# Designing a minibinder against a DjlA N-terminal domain protein

The target, a co-chaperone DjlA N-terminal domain-containing protein from Cyanophyceae: MNLLDTILGRENQAPEKLTSAEAFAAIALVAVTSDDLLSEQQVRNISSVLSRLKLFSSYSEDFIENLLEKNLNILRHDGFNALFNAAKESLSPELREVAFAVAADLVMTESIVTEEEKNFLTDLYQSLDIPRDSAIKILQVLMVKNQSL

The starting binder, 93 residues long: GLEEKLRAIFKLFPTESLLSVLKKLAKVLKAEVATGKKKSAKEKKFLRRSLRRFLMAFNRKSNEAIAAGDPDVAENERLYNEIVALYRELIAR

Backbone model:
């Protein structure tokens, strides 16, 4: 199974799971929005972050936007729990750490990190079953990368 | 103010039952909706962040409650839907 088949959610192989691409996009979505509406700036920011991942290196902006729209439709129709739980179950433990890093990067690049952001990121890594030590390492690196100098 | 009340309730998630926290949160949000007050852009930004935090906290606590066979699952879901609707109403004003 090539990467494209995995990303497109090859219907014959995983009819009830998100692809890895869809799952990453879902985690990014929940990190930047609480509702089923994304601003044009949020779409561009998510697309930019995803496009720099090796998983997404060959995908067009239109493809990434379609992934986001699919996830928004799940959010609208089935709710946050359905979307988040499906994304989590579609990712291995190692890929959940990557998804957390993507989400945390988006949170840190969109705004000043307040107590609400810290608590959200704590809830997120715990919900993804990421060990505390691993999550702290990820956050420490992102804090260095996002340092305003 | 509303921000302080919501932060105080969120601190209860680790120590109180999910149902108790949801009832308190719904009560505070209902009272705020009843004031009819419009929210500034800064207040709406806080409410979106607060809703995002709620969605994550509920997801974890609800999954734990379901796995444990908690008898309150249906009422938790009803309050969840109400709380989300109340947040969205405040944000839309």
């Amino acid at each position: 199974m090539n990467l494209l088949d995995t990303i497109l959610g090859r219907e014959n192989q995983a009819p009830e799971k998100l692809t890895s691409a869809e799952a990453f996009a879902a985690i990014a979505l929940v990190a930047v929005t609480s509702d089923d509406l994304l601003s044009e700036q949020q779409v561009r920011n998510i697309s930019s972050v995803l496009s720099r991942l090796k998983l997404f290196s060959s995908y067009s902006e239109d493809f990434i936007e379609n992934l986001l729209e699919k996830n928004l439709n799940i959010l609208r129709h089935d709710g946050f729990n359905a979307l988040f739980n499906a994304a989590k179950e579609s990712l291995s433990p190692e890929l959940r750490e990557v998804a957390f890093a993507v989400a945390a990067d988006l949170v840190m690049t969109e705004s000043i990190v307040t107590e609400e952001e810290k608590n959200f990121l704590t809830d997120l890594y715990q919900s993804l079953d990421i060990p505390r030590d691993s999550a702290i390492k990820i956050l420490q690196v992102l804090m260095v990368k996002n340092q305003s100098l | 103010g509303l921000e302080e009340k919501l932060r105080a309730i969120f601190k209860l998630f680790p120590t109180e039952s999910l149902l108790s926290v949801l009832k308190k949160l719904a009560k505070v949000l209902k009272a705020e909706v009843a004031t009819g007050k419009k929210k500034s852009a800064k207040e709406k930004k806080f409410l979106r962040r607060s809703l995002r935090r709620f969605l994550m906290a509920f997801n974890r606590k609800s999954n734990e409650a379901i796995a444990a066979g908690d008898p309150d699952v249906a009422e938790n879901e009803r309050l969840y839907n109400e709380i989300v609707a109340l947040y969205r109403e405040l944000i839309a004003r």

The target site combines an acidic stretch (E110, E115, E116, E117), a hydrophobic patch (F80, F84, F120, L124) with a polar rim (N81, N85, D123, Q126), and a loop carrying S34, D35 and D36. The binder meets it mainly through helix 3, whose M56 rests on the hydrophobic patch. Every structure and binding effect here comes from computation, not from experiment.

## L86A/R88K

In binder helix 4, L86 has no lasting target contact and R88 grazes target D35 and D36. Does L86A/R88K reduce binding?

No, it is predicted to increase it, and this mutant becomes the running best. A86 makes no contact, K88 keeps a positive charge near target D35, and binder R49 gains a hydrogen bond to target T114. These small shifts do not reveal which change helps.

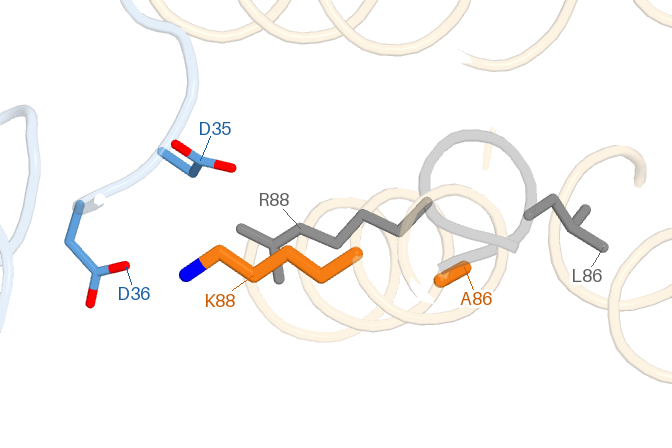
L86A/R88K with target D35 and D36; old side chains are gray, new ones orange and target residues blue. These views use one predicted model apiece and draw its polar contacts as dashes; the text follows the consensus of the predictions, so the two can differ.

## R48S/R52N

In helix 3, R48 makes a backbone hydrogen bond to target S34, while R52 bonds to the target's A31 backbone, packs against S34 and F120, and pairs with E117. What's the binding verdict on R48S/R52N?

Unfavorable: weaker predicted binding. S48 only brushes S34. N52 bonds to the target backbone at V30 and T33 but loses the E117 salt bridge. Removing positive charge from this acidic site may hurt, though neither change is tested alone.

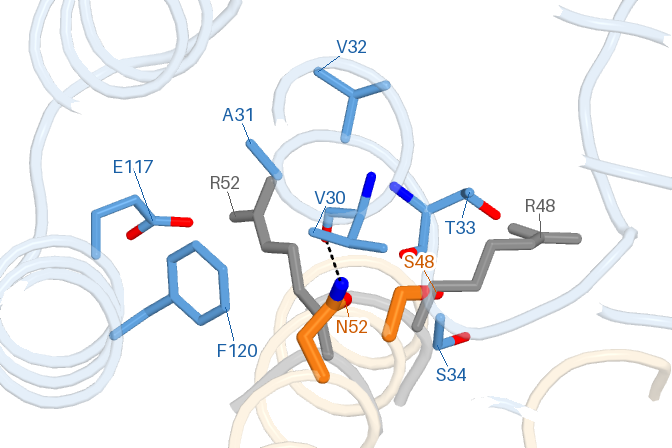
R48S/R52N with target A31, S34, E117 and F120.

## A57N/I66Y

Also in helix 3, A57 skims target D123 and I66 has no regular contact. Does A57N/I66Y leave binding intact?

No, it impairs modelled binding. N57 hydrogen-bonds to D123 and Y66 reaches target L8, while binder R49 trades target T114 for S111. The added contacts leave the decline unexplained.

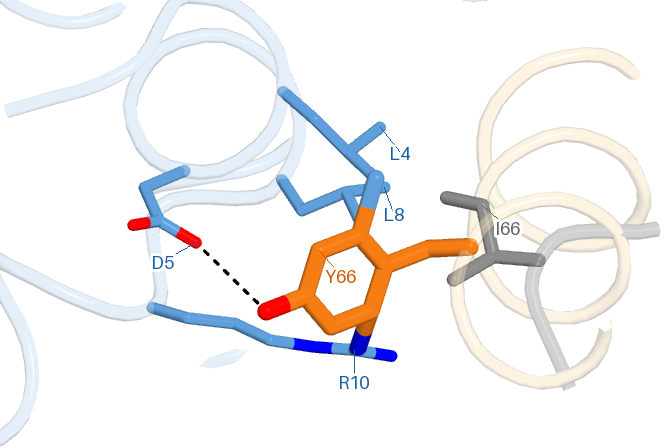
I66Y with target L4, D5, L8 and R10.

## E77D

E77, in helix 4, holds no steady contact with the target. Is E77D a neutral change as far as binding goes?

Yes, it is predicted to be neutral, and the running best stands. D77 makes no contact either, so shortening the side chain while keeping its charge probably disturbs little.

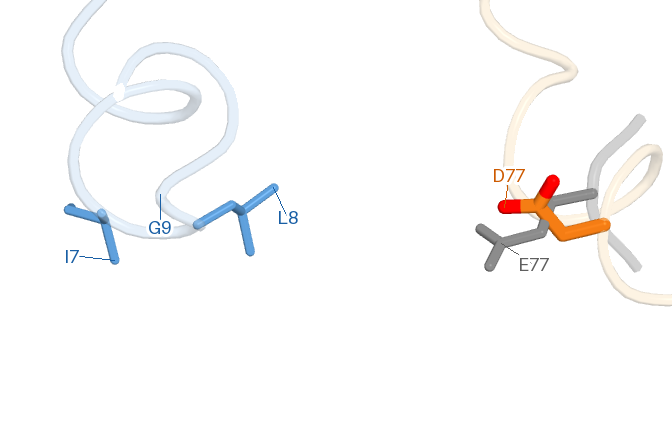
E77D with target I7, L8 and G9.

## N59W/A74T

N59, in helix 3, lies against target F80 and F84 and hydrogen-bonds to N81 and N85. A74, in helix 4, has no stable contact. Does N59W/A74T reduce binding?

Yes, predicted binding falls. W59 covers more surface, reaching the target's K88 and S127, and T74 touches target L3. However, the hydrogen bond to N81 goes, as does binder N63's bond to N85. Bulk may be a poor substitute for a well-placed amide, although A74T could contribute.

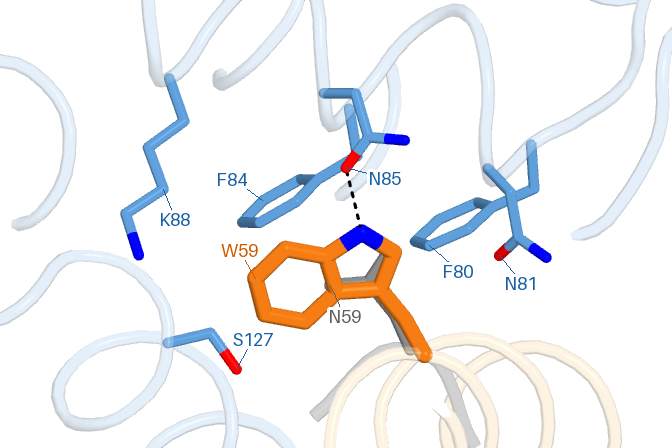
N59W with target F80, N81, F84 and N85.

## R48N/A74F

Binder R48 holds target S34 through a backbone hydrogen bond, and A74 has no steady partner. What's the binding verdict on R48N/A74F?

Unfavorable: binding is expected to weaken. N48 keeps that bond and adds further hydrogen bonding to S34, F74 finds no partner, and binder R49 lets go of target T114. Lost charge near the acidic loop or an ill-fitting phenylalanine could be responsible.

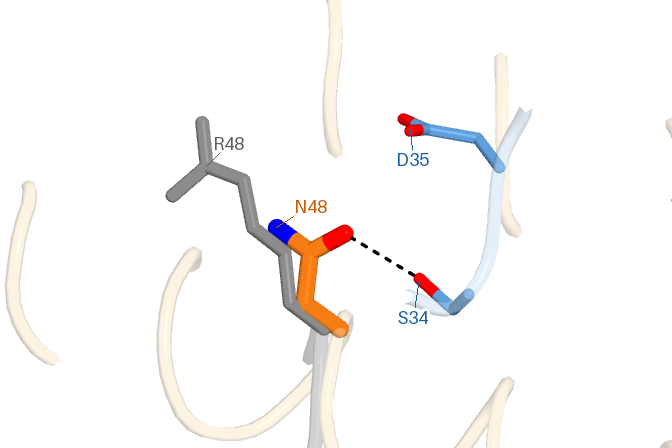
R48N with target S34 and D35.

## I66M

Binder I66, toward the end of helix 3, does not consistently touch the target. Does I66M leave binding intact?

Yes, modelled binding is essentially untouched, and the change is not kept. M66 also stays clear, so this hydrophobic swap probably goes unnoticed at the interface.

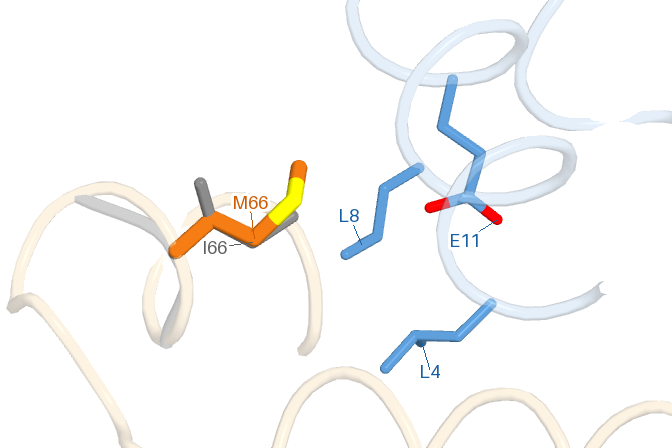
I66M with target L4, L8 and E11.

## A74W/E77F

Neither A74 nor E77 in helix 4 engages the target steadily. Is A74W/E77F neutral for binding?

No, it is predicted to be detrimental. W74 makes no lasting contact and F77 merely grazes target N81. Binder R49 loses its bond to target T114, and binder R53 its salt bridge to target E116. The large rings may unsettle the binder while offering little in return.

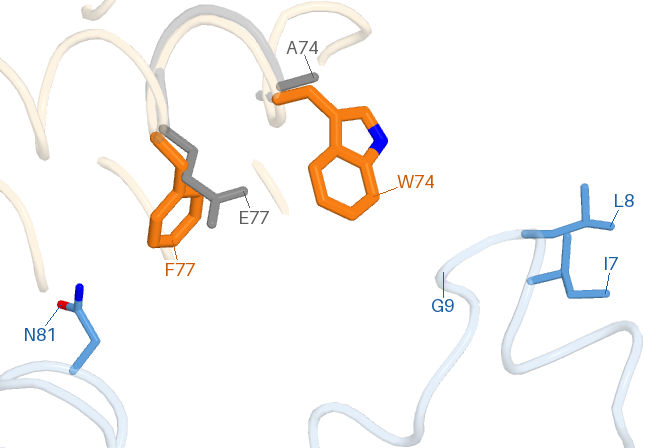
A74W/E77F with target I7, L8, G9 and N81.

## L55V/E77R

L55, in helix 3, sits against target S34 and F80, whereas E77 has no regular partner. Does L55V/E77R reduce binding?

Yes, the predicted drop is large. V55 keeps both neighbours and R77 pairs with target E11, but binder R48, R49 and R53 lose their links to target S34, T114 and E116, respectively. Valine, branched close to the backbone, suits helices poorly and may shift this one, though the charge reversal could also be responsible.

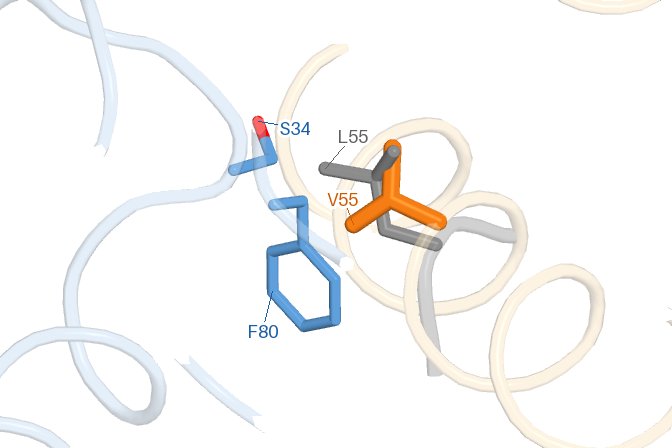
L55V with target S34 and F80.

## A57L/N59S

Binder A57 lightly touches target D123, while N59 spans target F80, N81, F84 and N85. What's the binding verdict on A57L/N59S?

Unfavorable: computed binding is weaker. L57 leans on D123, and binder R53 moves its salt bridge from target E116 to D123. S59 retains F80 and N81 but loses F84 and N85. Serine seems too short to span the rim, although its effect is not isolated.

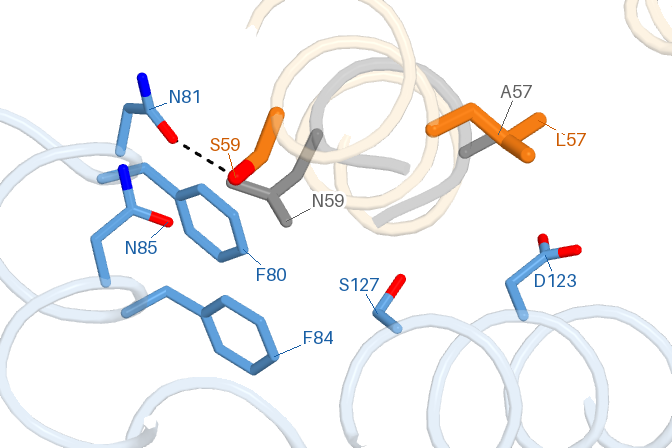
A57L/N59S with target F80, N81, F84, N85 and D123.

## L51I/N59V

L51, in helix 3, rests on target S34, and N59 hydrogen-bonds to target N81 and N85. Does L51I/N59V leave binding intact?

No, it severely impairs predicted binding. I51 still meets S34 and V59 packs against target F80, N81 and F84, but valine's side chain cannot hydrogen-bond. Binder R53's salt bridge to target E116 also disappears. The lost bonds are a likely cause, perhaps compounded by adding two β-branched residues to a helix.

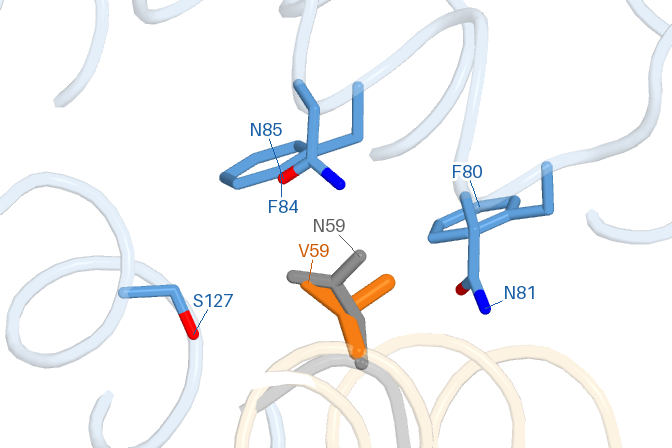
N59V with target F80, N81, F84 and N85.

## R49G

R49, in helix 3, hydrogen-bonds to target T114 and forms a salt bridge with E117. Is R49G a neutral change for binding?

No, it is predicted to be beneficial, and it joins the running best. G49 hardly touches target E116 and E117, but binder R7 now packs against target E115 and binder R53 pairs with it. Removing a long side chain may let the other arginines settle better. Its own bonds appear dispensable, so losing T114 probably does not explain the earlier declines.

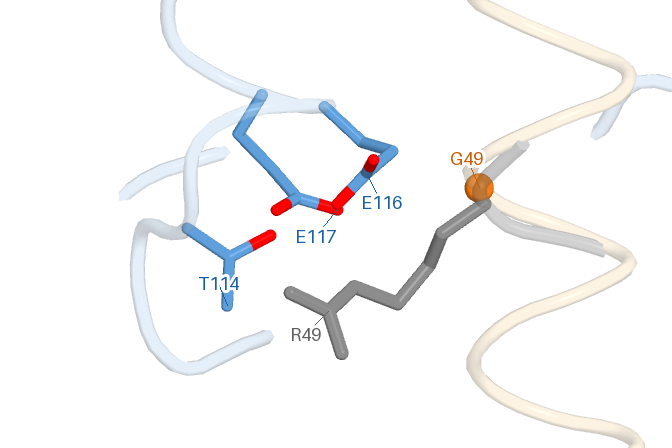
R49G with target T114, E116 and E117.

## R53P

R53, midway along helix 3, forms salt bridges with target E115 and E116 and lies against N119. Does R53P reduce binding?

Yes, modelled binding falls sharply. P53 packs against target E116 and F120, but binder R7 loses E115 and binder F46 loses E116. Proline lacks the backbone NH that a helix needs, so it probably distorts the main binding helix.

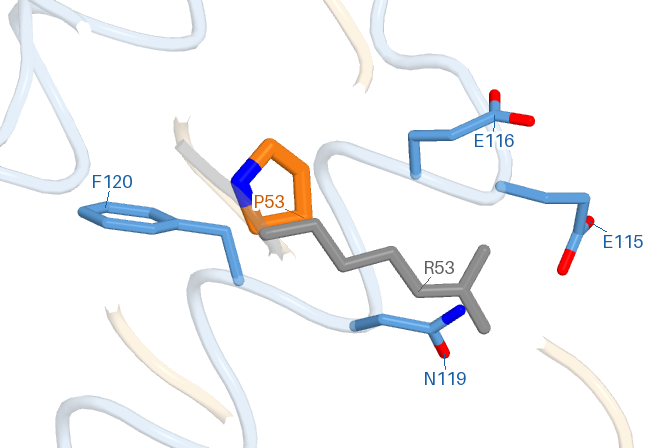
R53P with target E115, E116, N119 and F120.

## R7Y/R60L

R7, in helix 1, pairs with target E115 and E116. R60, in helix 3, pairs with target D123 and rests on Q126. What's the binding verdict on R7Y/R60L?

Unfavorable: weaker binding is predicted. Y7 only skims the glutamates, and L60 packs against target D123, Q126 and S127 without a salt bridge. Uncharged side chains probably suit these acidic partners less well, though the two effects cannot be separated.

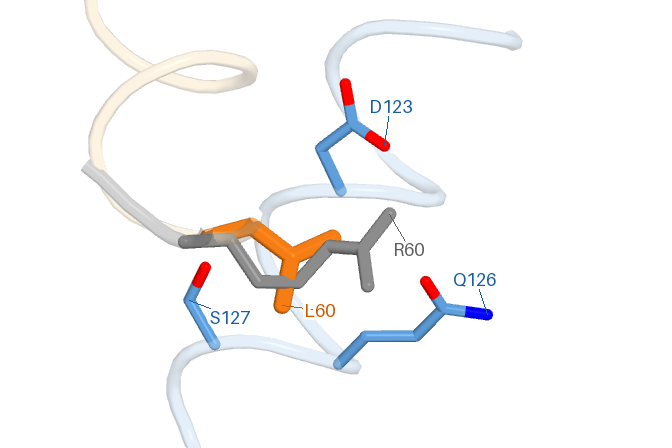
R60L with target D123, Q126 and S127.

## N63L

N63, in helix 3, hydrogen-bonds to target N85. Does N63L leave binding intact?

Yes, predicted binding is about the same, and the running best keeps N63. L63 has no steady contact, while binder R53 gains packing against target E115. The lost bond seems to matter little, perhaps because binder N59 also serves N85.

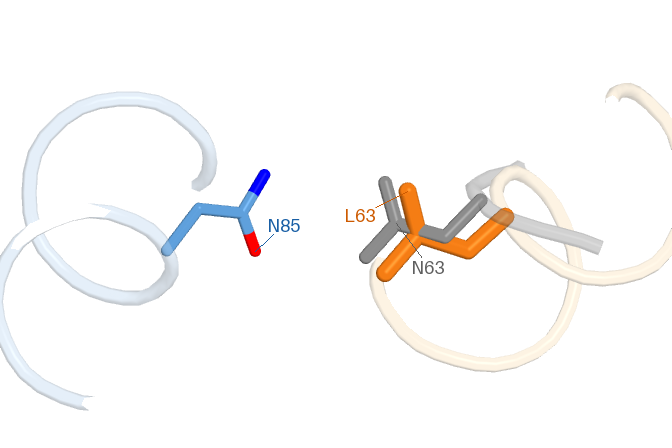
N63L with target N85.

## R53A/L55N

Binder R53 pairs with target E115 and E116, and L55 lies against target S34 and F80. Is R53A/L55N neutral as far as binding goes?

No, it is computed to be beneficial, and both changes are kept. N55 hydrogen-bonds to the S34 backbone while still touching F80, and binder L51 and F58 gain packing against target D35 and N81, respectively. A53 meets target E116 and F120, as proline did, but favors a helix. That contrast suggests backbone shape matters more here than charge, although neither change can claim the gain alone.

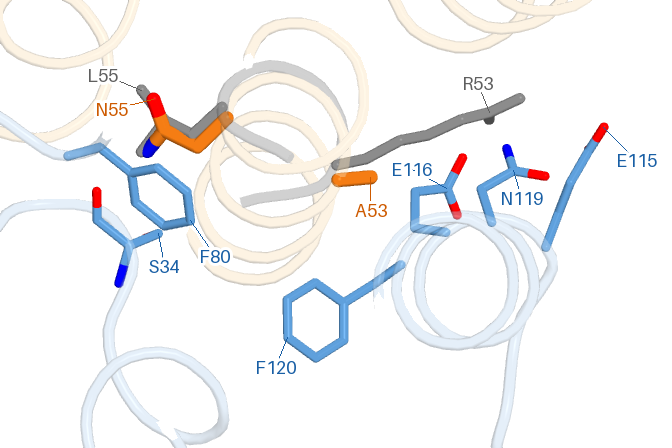
R53A/L55N with target S34, F80, E116 and F120.

## What does this target want from a binder?

The best design overall carries R49G/R53A/L55N/L86A/R88K, and its predicted binding is far better than the starting binder's.

Its sequence: GLEEKLRAIFKLFPTESLLSVLKKLAKVLKAEVATGKKKSAKEKKFLRGSLRAFNMAFNRKSNEAIAAGDPDVAENERLYNEIVAAYKELIAR

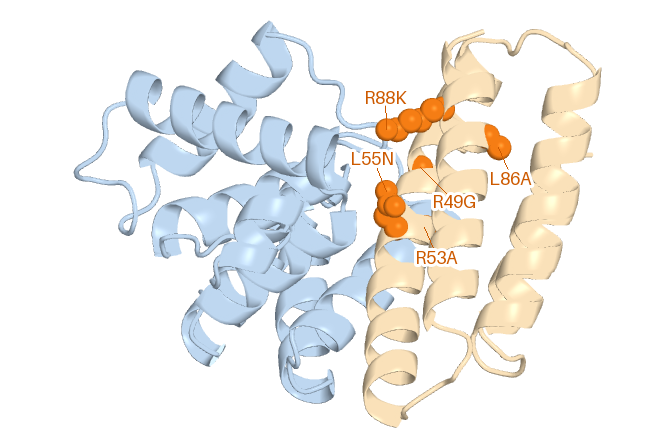
The whole final complex, with the target pale blue, the binder pale orange and the changed side chains as orange spheres.

The predictions favor an undistorted helix 3 with hydrophobic M56, never varied here, on the target's phenylalanine patch. Beside it, they favor asparagine at binder position 59, which both packs and hydrogen-bonds to target N81 and N85. They also favor well-placed positive charges: binder R7 on target E115 and E116, R52 on E110 and E117, R60 on D123, and K88 on D36. Binder R48, L51 and polar N55 hold the target's S34 loop. Most of these preferences are inferred from paired changes.

More charge or contact does not always improve predicted binding. Glycine is preferred to arginine at binder position 49, alanine serves at 53 alongside N55, and 63, 66 and 77 tolerate some swaps. The predictions argue against proline at 53 and, less certainly, against replacing N59, adding β-branched residues to helix 3 or putting bulky rings at 66, 74 and 77.